Researcher: The target is a heme-binding protein from Chloroflexota.

Target sequence: MSTVTLQEAENIIEGAKVKIQELGVKMSVSVTDARGDLIAMIRTDGASWRTPFISRGKAVSSACFGVPSGELEDRSRWPVFQAFTVLQDGHFIMHQGALPIYKDGEIAGAVGASGGTSEEDEDVSRAGLQNAGLQSC

Starting minibinder sequence: SPLKPDGSPDYEYPAQYIKQLLRFAESDPDTRRELRLFIAIAASYGHLPPELANDPDIRRVLAQQ

Here is the predicted structure of the unmutated complex.
Amino acid sequence: MSTVTLQEAENIIEGAKVKIQELGVKMSVSVTDARGDLIAMIRTDGASWRTPFISRGKAVSSACFGVPSGELEDRSRWPVFQAFTVLQDGHFIMHQGALPIYKDGEIAGAVGASGGTSEEDEDVSRAGLQNAGLQSC
Amino acid sequence: SPLKPDGSPDYEYPAQYIKQLLRFAESDPDTRRELRLFIAIAASYGHLPPELANDPDIRRVLAQQ
């Protein structure tokens, strides 16, 4: 079964940290496995205490639905998706900032970020994947 | 609005999550329970694709306890 490994998660985080420094922002970054369970997370110094929770929730959403978390924003207000979020104890954060990770056409995990603008959050996630040599959808 | 511009239900994301849960549900009872609940919620809101409602792999997995 294809899933993100700890070494890959560490490589994602290193690429994300470089991009965070380039943007001059304060963020948390979370990486999940194929099931959407957390592998690794960082919170940069000074990032809001909410950013670890939000970055993880975005990554969980991307891992579970197989799309960038920003694509889910319209659906986050729909009653069915609100019911899904309650079922997941609030771990679905359907807002831009996370990207799914694919291996051989199957979802292998996700990376999500929080603390900048929505575009900055997604850019950080993308830079992490680029550094790790991993593909998104 | 929960409908696509053509008036049909949007099945895409509920279907994707059901397929993702199915990858793990055969060997993990907690994921299997989650799959049952997700299908029930999706069906109650009209977002369960008909082909998944009768999917033989889903039926086989959910027949386990």

Modeller: Every structure and binding outcome here comes from computation, not measurement.

Researcher: Explain what F38Y, in the binder's second helix, does to binding.

Modeller: The starting design has no reliable placement on the target, so F38 has no assignable contacts. The change leaves predicted binding about the same. Adding a hydroxyl to the ring does not settle the placement, and the start remains the current lead.

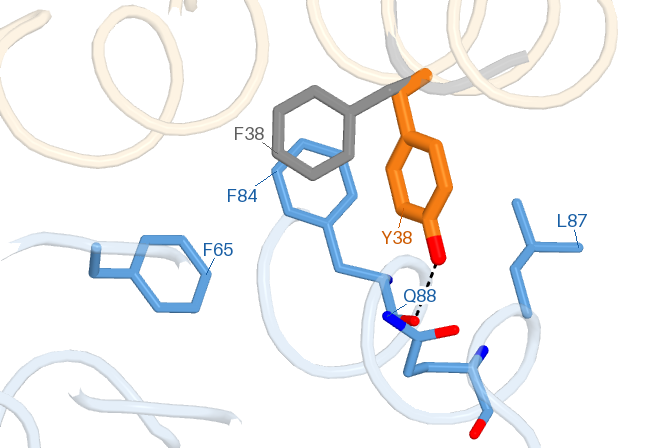
F38Y, with the old side chain in gray, the new one in orange, and target F65, F84, L87 and Q88 in blue. These views use one predicted model apiece and draw its polar contacts as dashes; the text follows the consensus of the predictions, so the two can differ.

Researcher: Does Q20M, in the first helix, disrupt association with the target?

Modeller: Q20's partners are likewise unknown, and predicted association is essentially unaffected. Swapping the polar amide for a hydrophobic chain still gives no dependable complex, so Q20 stays.

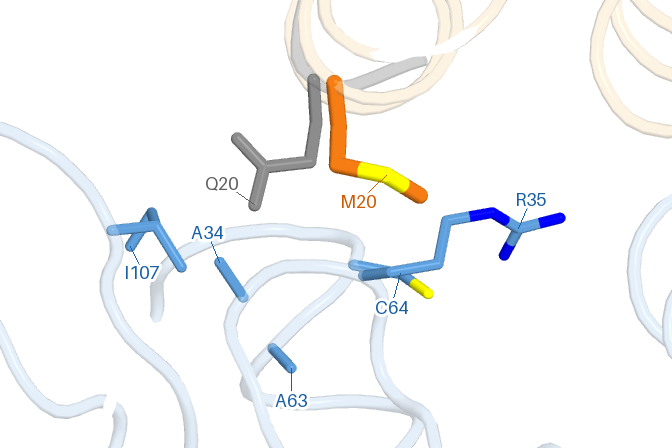
Q20M with target A34, R35, C64 and I107.

Researcher: I'm deciding whether to order the candidate with F38A and the loop change H47L. Does it bind better or worse than the current lead?

Modeller: Neither original residue has defined contacts. The candidate is predicted to bind worse and is dropped. Its placement is also uncertain, so contacts cannot explain the decline, and neither change can be blamed alone.

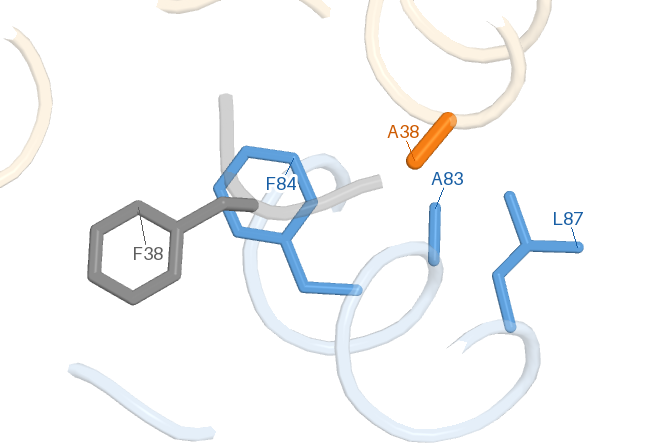
F38A with target A83, F84 and L87, the old binder overlaid on the new pose.

Researcher: Is binding gained or reduced with P2D, in the opening loop, plus T31A, in the second helix?

Modeller: P2 and T31 have no assignable partners either. Predicted binding is gained by a large margin, and this candidate becomes the current lead. The binder now has a defined position, with D2 against target W78 and P79, and A31 grazing target R35. Alanine may help by favoring a helix more than threonine does, but this pair does not separate the two effects.

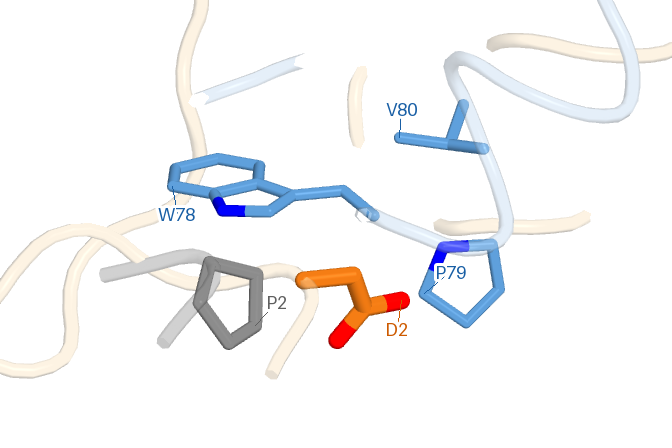
P2D with target W78, P79 and V80.

Researcher: Explain what F24A and F38I together do to binding.

Modeller: F24, in the first helix, rests against target M1, A34 and R35, while F38 meets target F84 and L87. The pair severely impairs predicted binding and is not kept. The binder loses its defined position. Removing F24's broad ring or putting a branched residue at 38 could each contribute.

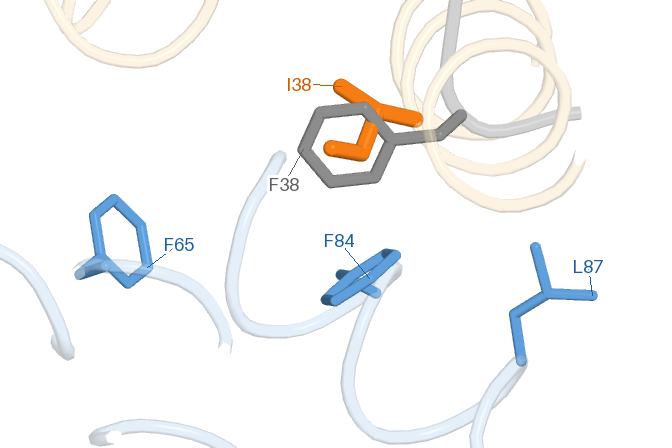
F38I with target F65, F84 and L87.

Researcher: Does D2V with F24D disrupt association?

Modeller: D2 lies against target W78 and P79, and F24 covers target M1, A34 and R35. Yes, modelled association is badly disrupted, leaving no trustworthy placement, so the current lead stands. Both candidates lacking F24 fare poorly, which suggests that its ring matters, though each carries a second change.

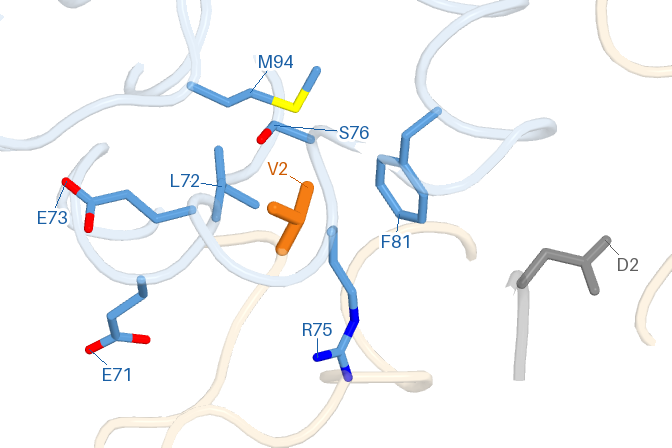
D2V overlaid on the earlier design's pose, with target E71, L72, R75 and F81.

Researcher: Would a candidate with Y17K and I41V bind better or worse than the current lead?

Modeller: Y17, in the first helix, sits against target C64, F65 and F92 and hydrogen-bonds to Q88. I41, in the second, contacts target A83, F84 and L87. Expected binding is far worse, with no reliable complex, and both changes are discarded. Lysine probably suits that hydrophobic patch poorly, and valine has less reach than isoleucine, but their shares are unknown.

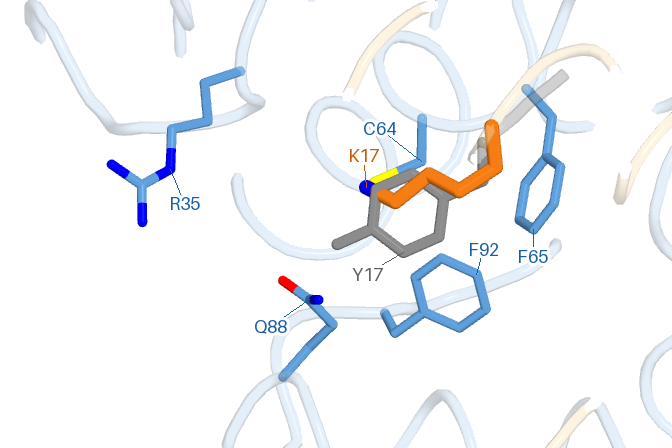
Y17K with target C64, F65, Q88 and F92.

Researcher: Is binding gained or reduced with F38A alone, which removes the ring lying against target F84 and L87?

Modeller: Predicted binding rises greatly, making this the current lead. A38 only brushes those two residues. Elsewhere, binder Y13 gains a hydrogen bond to target E71, binder Y17 reaches target F84, and binder D28 forms a salt bridge with target R35. Binder A42 and Y45 lose contact with target F84 and A83, respectively. The bulky ring may have kept the helices from seating well. The earlier decline with F38A could therefore reflect H47L or the different background.

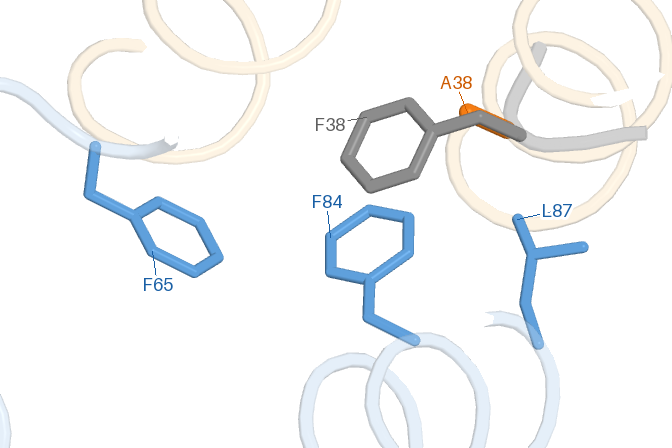
F38A with target F65, F84 and L87.

Researcher: Explain what Q16L does to binding.

Modeller: Q16, in the first helix, leans on target F65. The change leaves computed binding about level and is not adopted. Leucine skims target C64, F65 and V67, and binder Q20 picks up target C64. The added hydrophobic surface seems too loosely engaged to help.

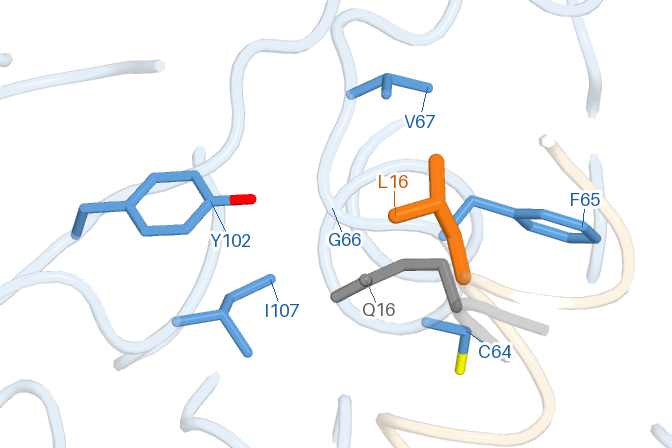
Q16L with target C64, F65, V67 and I107.

Researcher: Does E34D, in the second helix, disrupt association?

Modeller: E34 makes a salt bridge with target R35, contacts L87 and hydrogen-bonds to Q88. No, predicted association is about the same, and E34 stays. The shorter aspartate keeps only the salt bridge, while binder Y17 gains packing against target Q88. The charge may matter more here than the length.

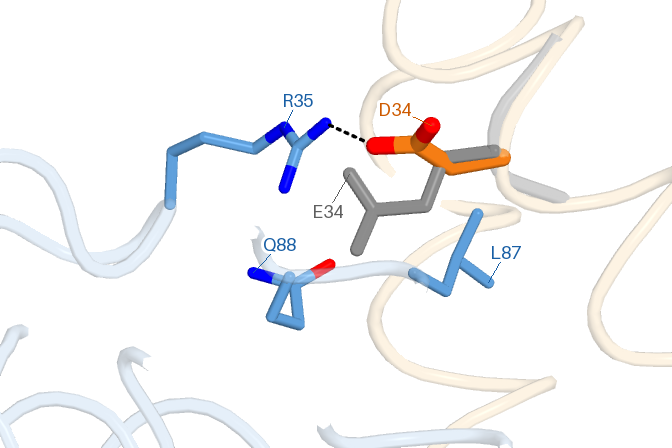
E34D with target R35, L87 and Q88.

Researcher: I'm considering ordering Y13M with Y17L, both in the first helix. Is that better or worse than the current lead?

Modeller: Y13 nestles among target F65, V67, L72, R75 and F81 and hydrogen-bonds to E71. Binder Y17 meets target C64, F65, F84 and F92 and hydrogen-bonds to Q88. Predicted binding is far worse, with no credible placement, so both tyrosines stay. Hydrophobicity alone seems insufficient at one or both sites, since the replacements lack the flat rings and hydroxyls.

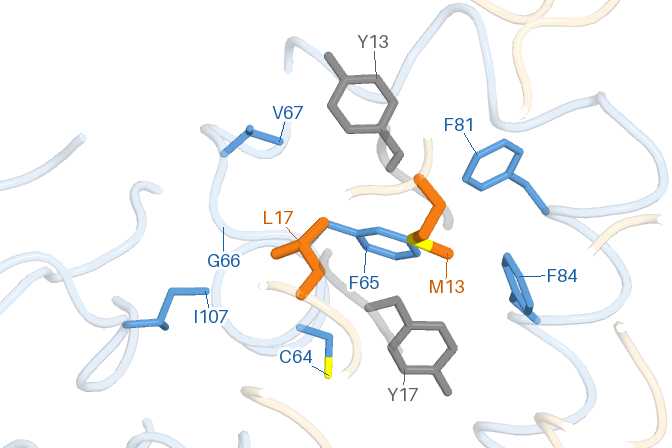
Y13M and Y17L overlaid on the earlier design's pose, with target C64, F65, V67, F81 and F84.

Researcher: Is binding gained or reduced with L37G?

Modeller: L37, in the second helix, presses against target L87. Binding is gained in the prediction, and this becomes the current lead. Glycine hardly reaches L87, and binder Y17 loses its hydrogen bond to target Q88. Those losses do not explain the gain, although less bulk may let the helix sit more comfortably.

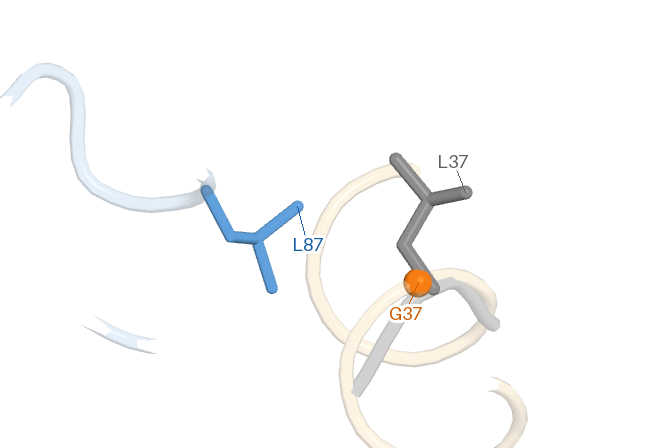
L37G with target L87.

Researcher: Explain what A31T does, restoring threonine where alanine grazes target R35.

Modeller: It sharply impairs predicted binding, and the defined placement disappears, so A31 stays. This isolates position 31 as important, while P2D's contribution remains unresolved. So light a contact explains little, but threonine's branched side chain may crowd the site or weaken the helix.

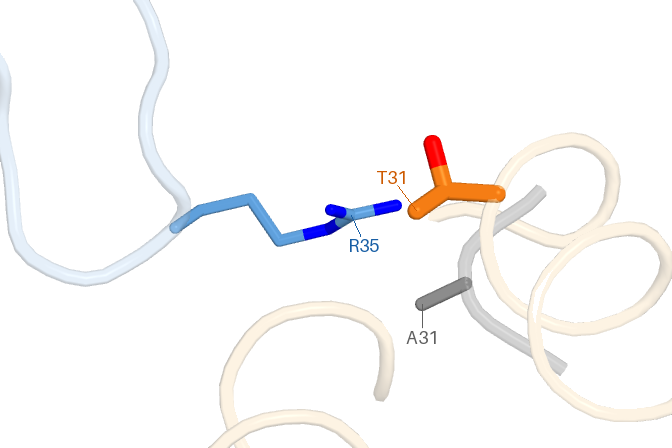
A31T overlaid on the earlier design's pose, with target R35.

Researcher: Does L21D disrupt association?

Modeller: L21, in the first helix, makes only glancing contact with target R35. Yes, modelled association is severely disrupted, and the change is rejected. No dependable complex remains, despite the prospect of pairing aspartate with arginine. The interface contacts do not account for this; leucine may instead support the binder's own hydrophobic core.

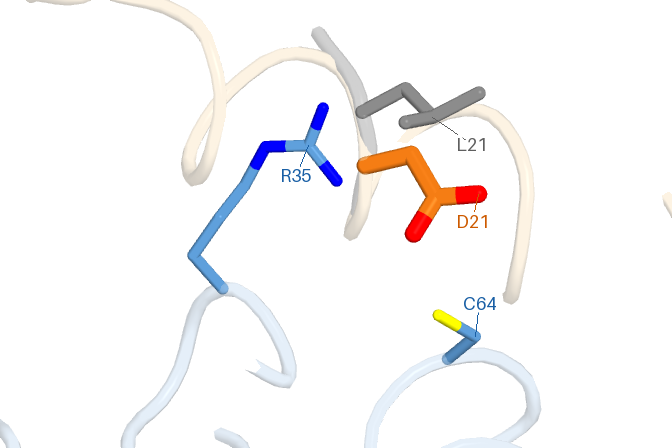
L21D overlaid on the earlier design's pose, with target R35 and C64.

Researcher: Would R23D bind better or worse than the current lead?

Modeller: R23, in the first helix, lies along target M1, forms a salt bridge with E106 and hydrogen-bonds to the I107 backbone. Expected binding is far worse, with no settled placement, so arginine stays. Aspartate probably repels target E106, and it lacks arginine's reach and hydrogen-bond donors.

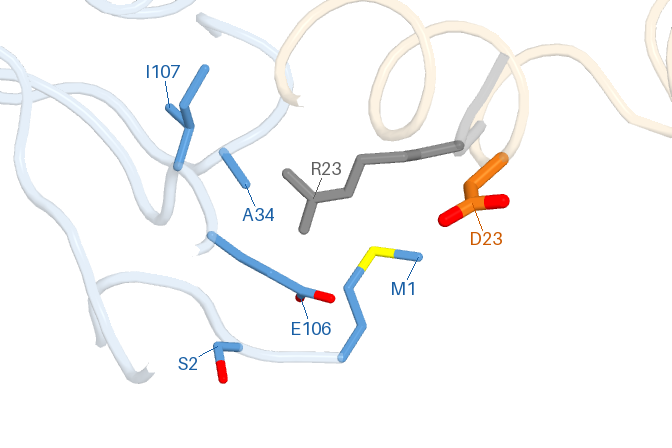
R23D overlaid on the earlier design's pose, with target M1, E106 and I107.

Researcher: Is binding gained or reduced with Q16Y?

Modeller: In the current lead, Q16 contacts target F65 and I107. Predicted binding is greatly reduced, and the change is dropped. The binder shifts, leaving tyrosine just brushing F65. Binder Y13 loses its hydrogen bond to target E71, and binder Q20 loses both its bond to the target A34 backbone and its contact with I107. Since leucine is tolerated here, the larger, rigid ring is the likely problem.

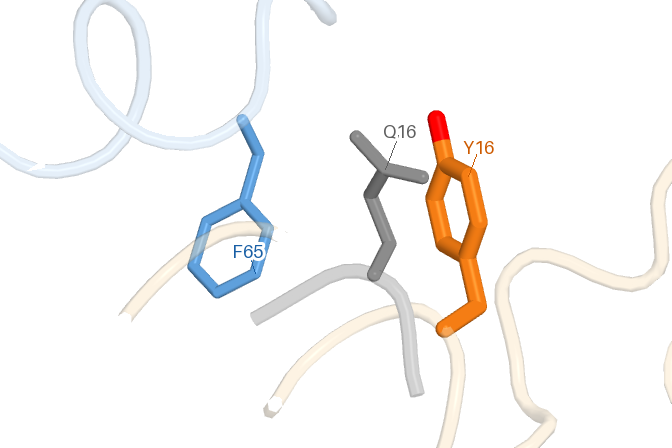
Q16Y with target F65, the old binder overlaid on the new pose.

Researcher: Explain what G37Y with Y45M, both in the second helix, does to binding.

Modeller: G37 scarcely meets target L87, and Y45 rests on target P79 and V80. The pair impairs predicted binding and is not carried forward. Y37 now lies against L87 and M45 keeps the old partners, but binder D10 loses its packing against target R75. Renewed bulk at 37 may be unfavorable, though losing the ring at 45 could also matter.

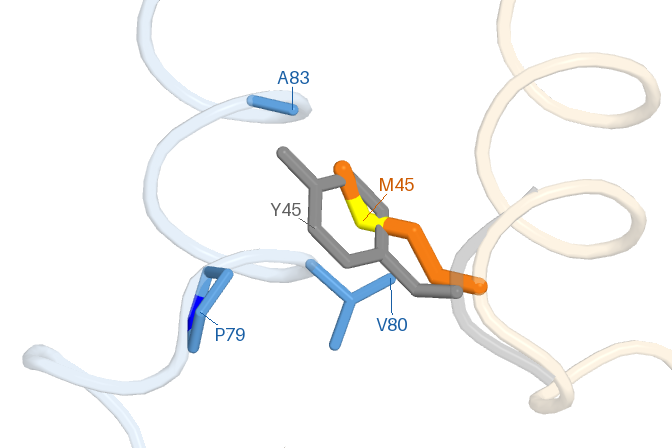
Y45M with target P79, V80 and A83.

Researcher: Does Q20N disrupt association?

Modeller: Q20 hydrogen-bonds to the backbone of target A34 and touches I107. No, computed association is largely unaffected, and the current lead stands. The shorter amide keeps the hydrogen bond but gives up I107, suggesting that this packing contributes little.

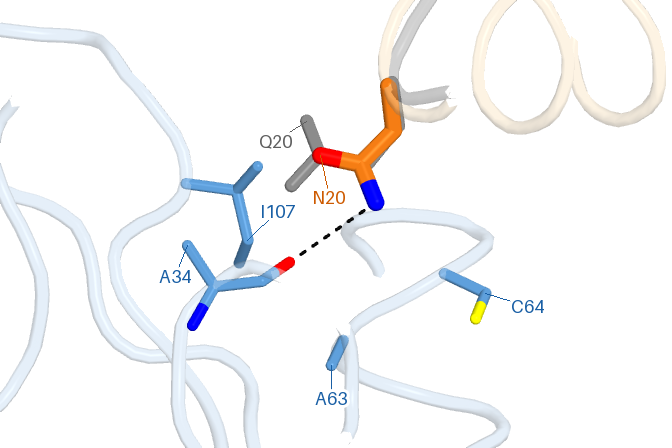
Q20N with target A34, A63, C64 and I107.

Researcher: Which candidate is best overall?

Modeller: The one carrying P2D, T31A, L37G and F38A. It is predicted to bind far better than the start, with a confidently modelled interface.

Final sequence: SDLKPDGSPDYEYPAQYIKQLLRFAESDPDARRELRGAIAIAASYGHLPPELANDPDIRRVLAQQ

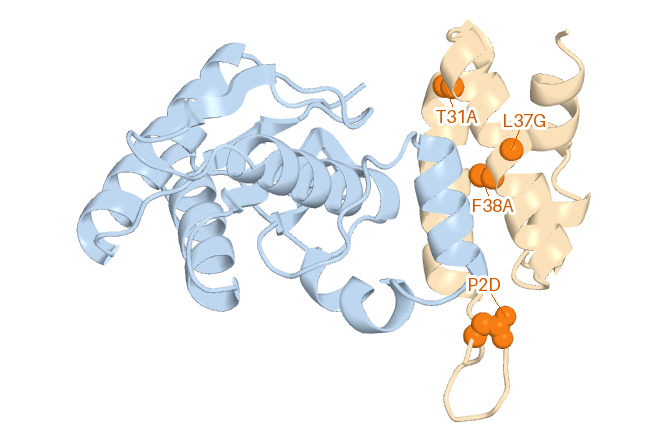
The final complex, with the target in pale blue, the binder in pale orange and side chains differing from the start as orange spheres.

Researcher: What does this target want from a binder?

Modeller: The predictions favor aromatic residues on the first helix: Y13 and Y17 against the hydrophobic surface around target F65, F81 and F84, and F24 against target M1, A34 and R35. On the second helix, I41 and Y45 cover the target helix running through P79 and L87. Support for all five comes from contacts and paired changes, so their individual worth is uncertain.

Around these, the modelled interface pairs opposite charges: binder R23 with target E106, an acid at binder 34 with target R35, and binder D10 with target R75. Either amide at binder 20 reaches the target backbone, while binder D2, D10 and H47 flank target W78.

The predictions also favor small residues on the second helix, with alanine at 31 and 38 and glycine at 37, even where larger ones touch more of the target. They favor keeping the aromatic rings of the first helix and avoiding threonine at 31, tyrosine at 16, and aspartate at 21 or 23.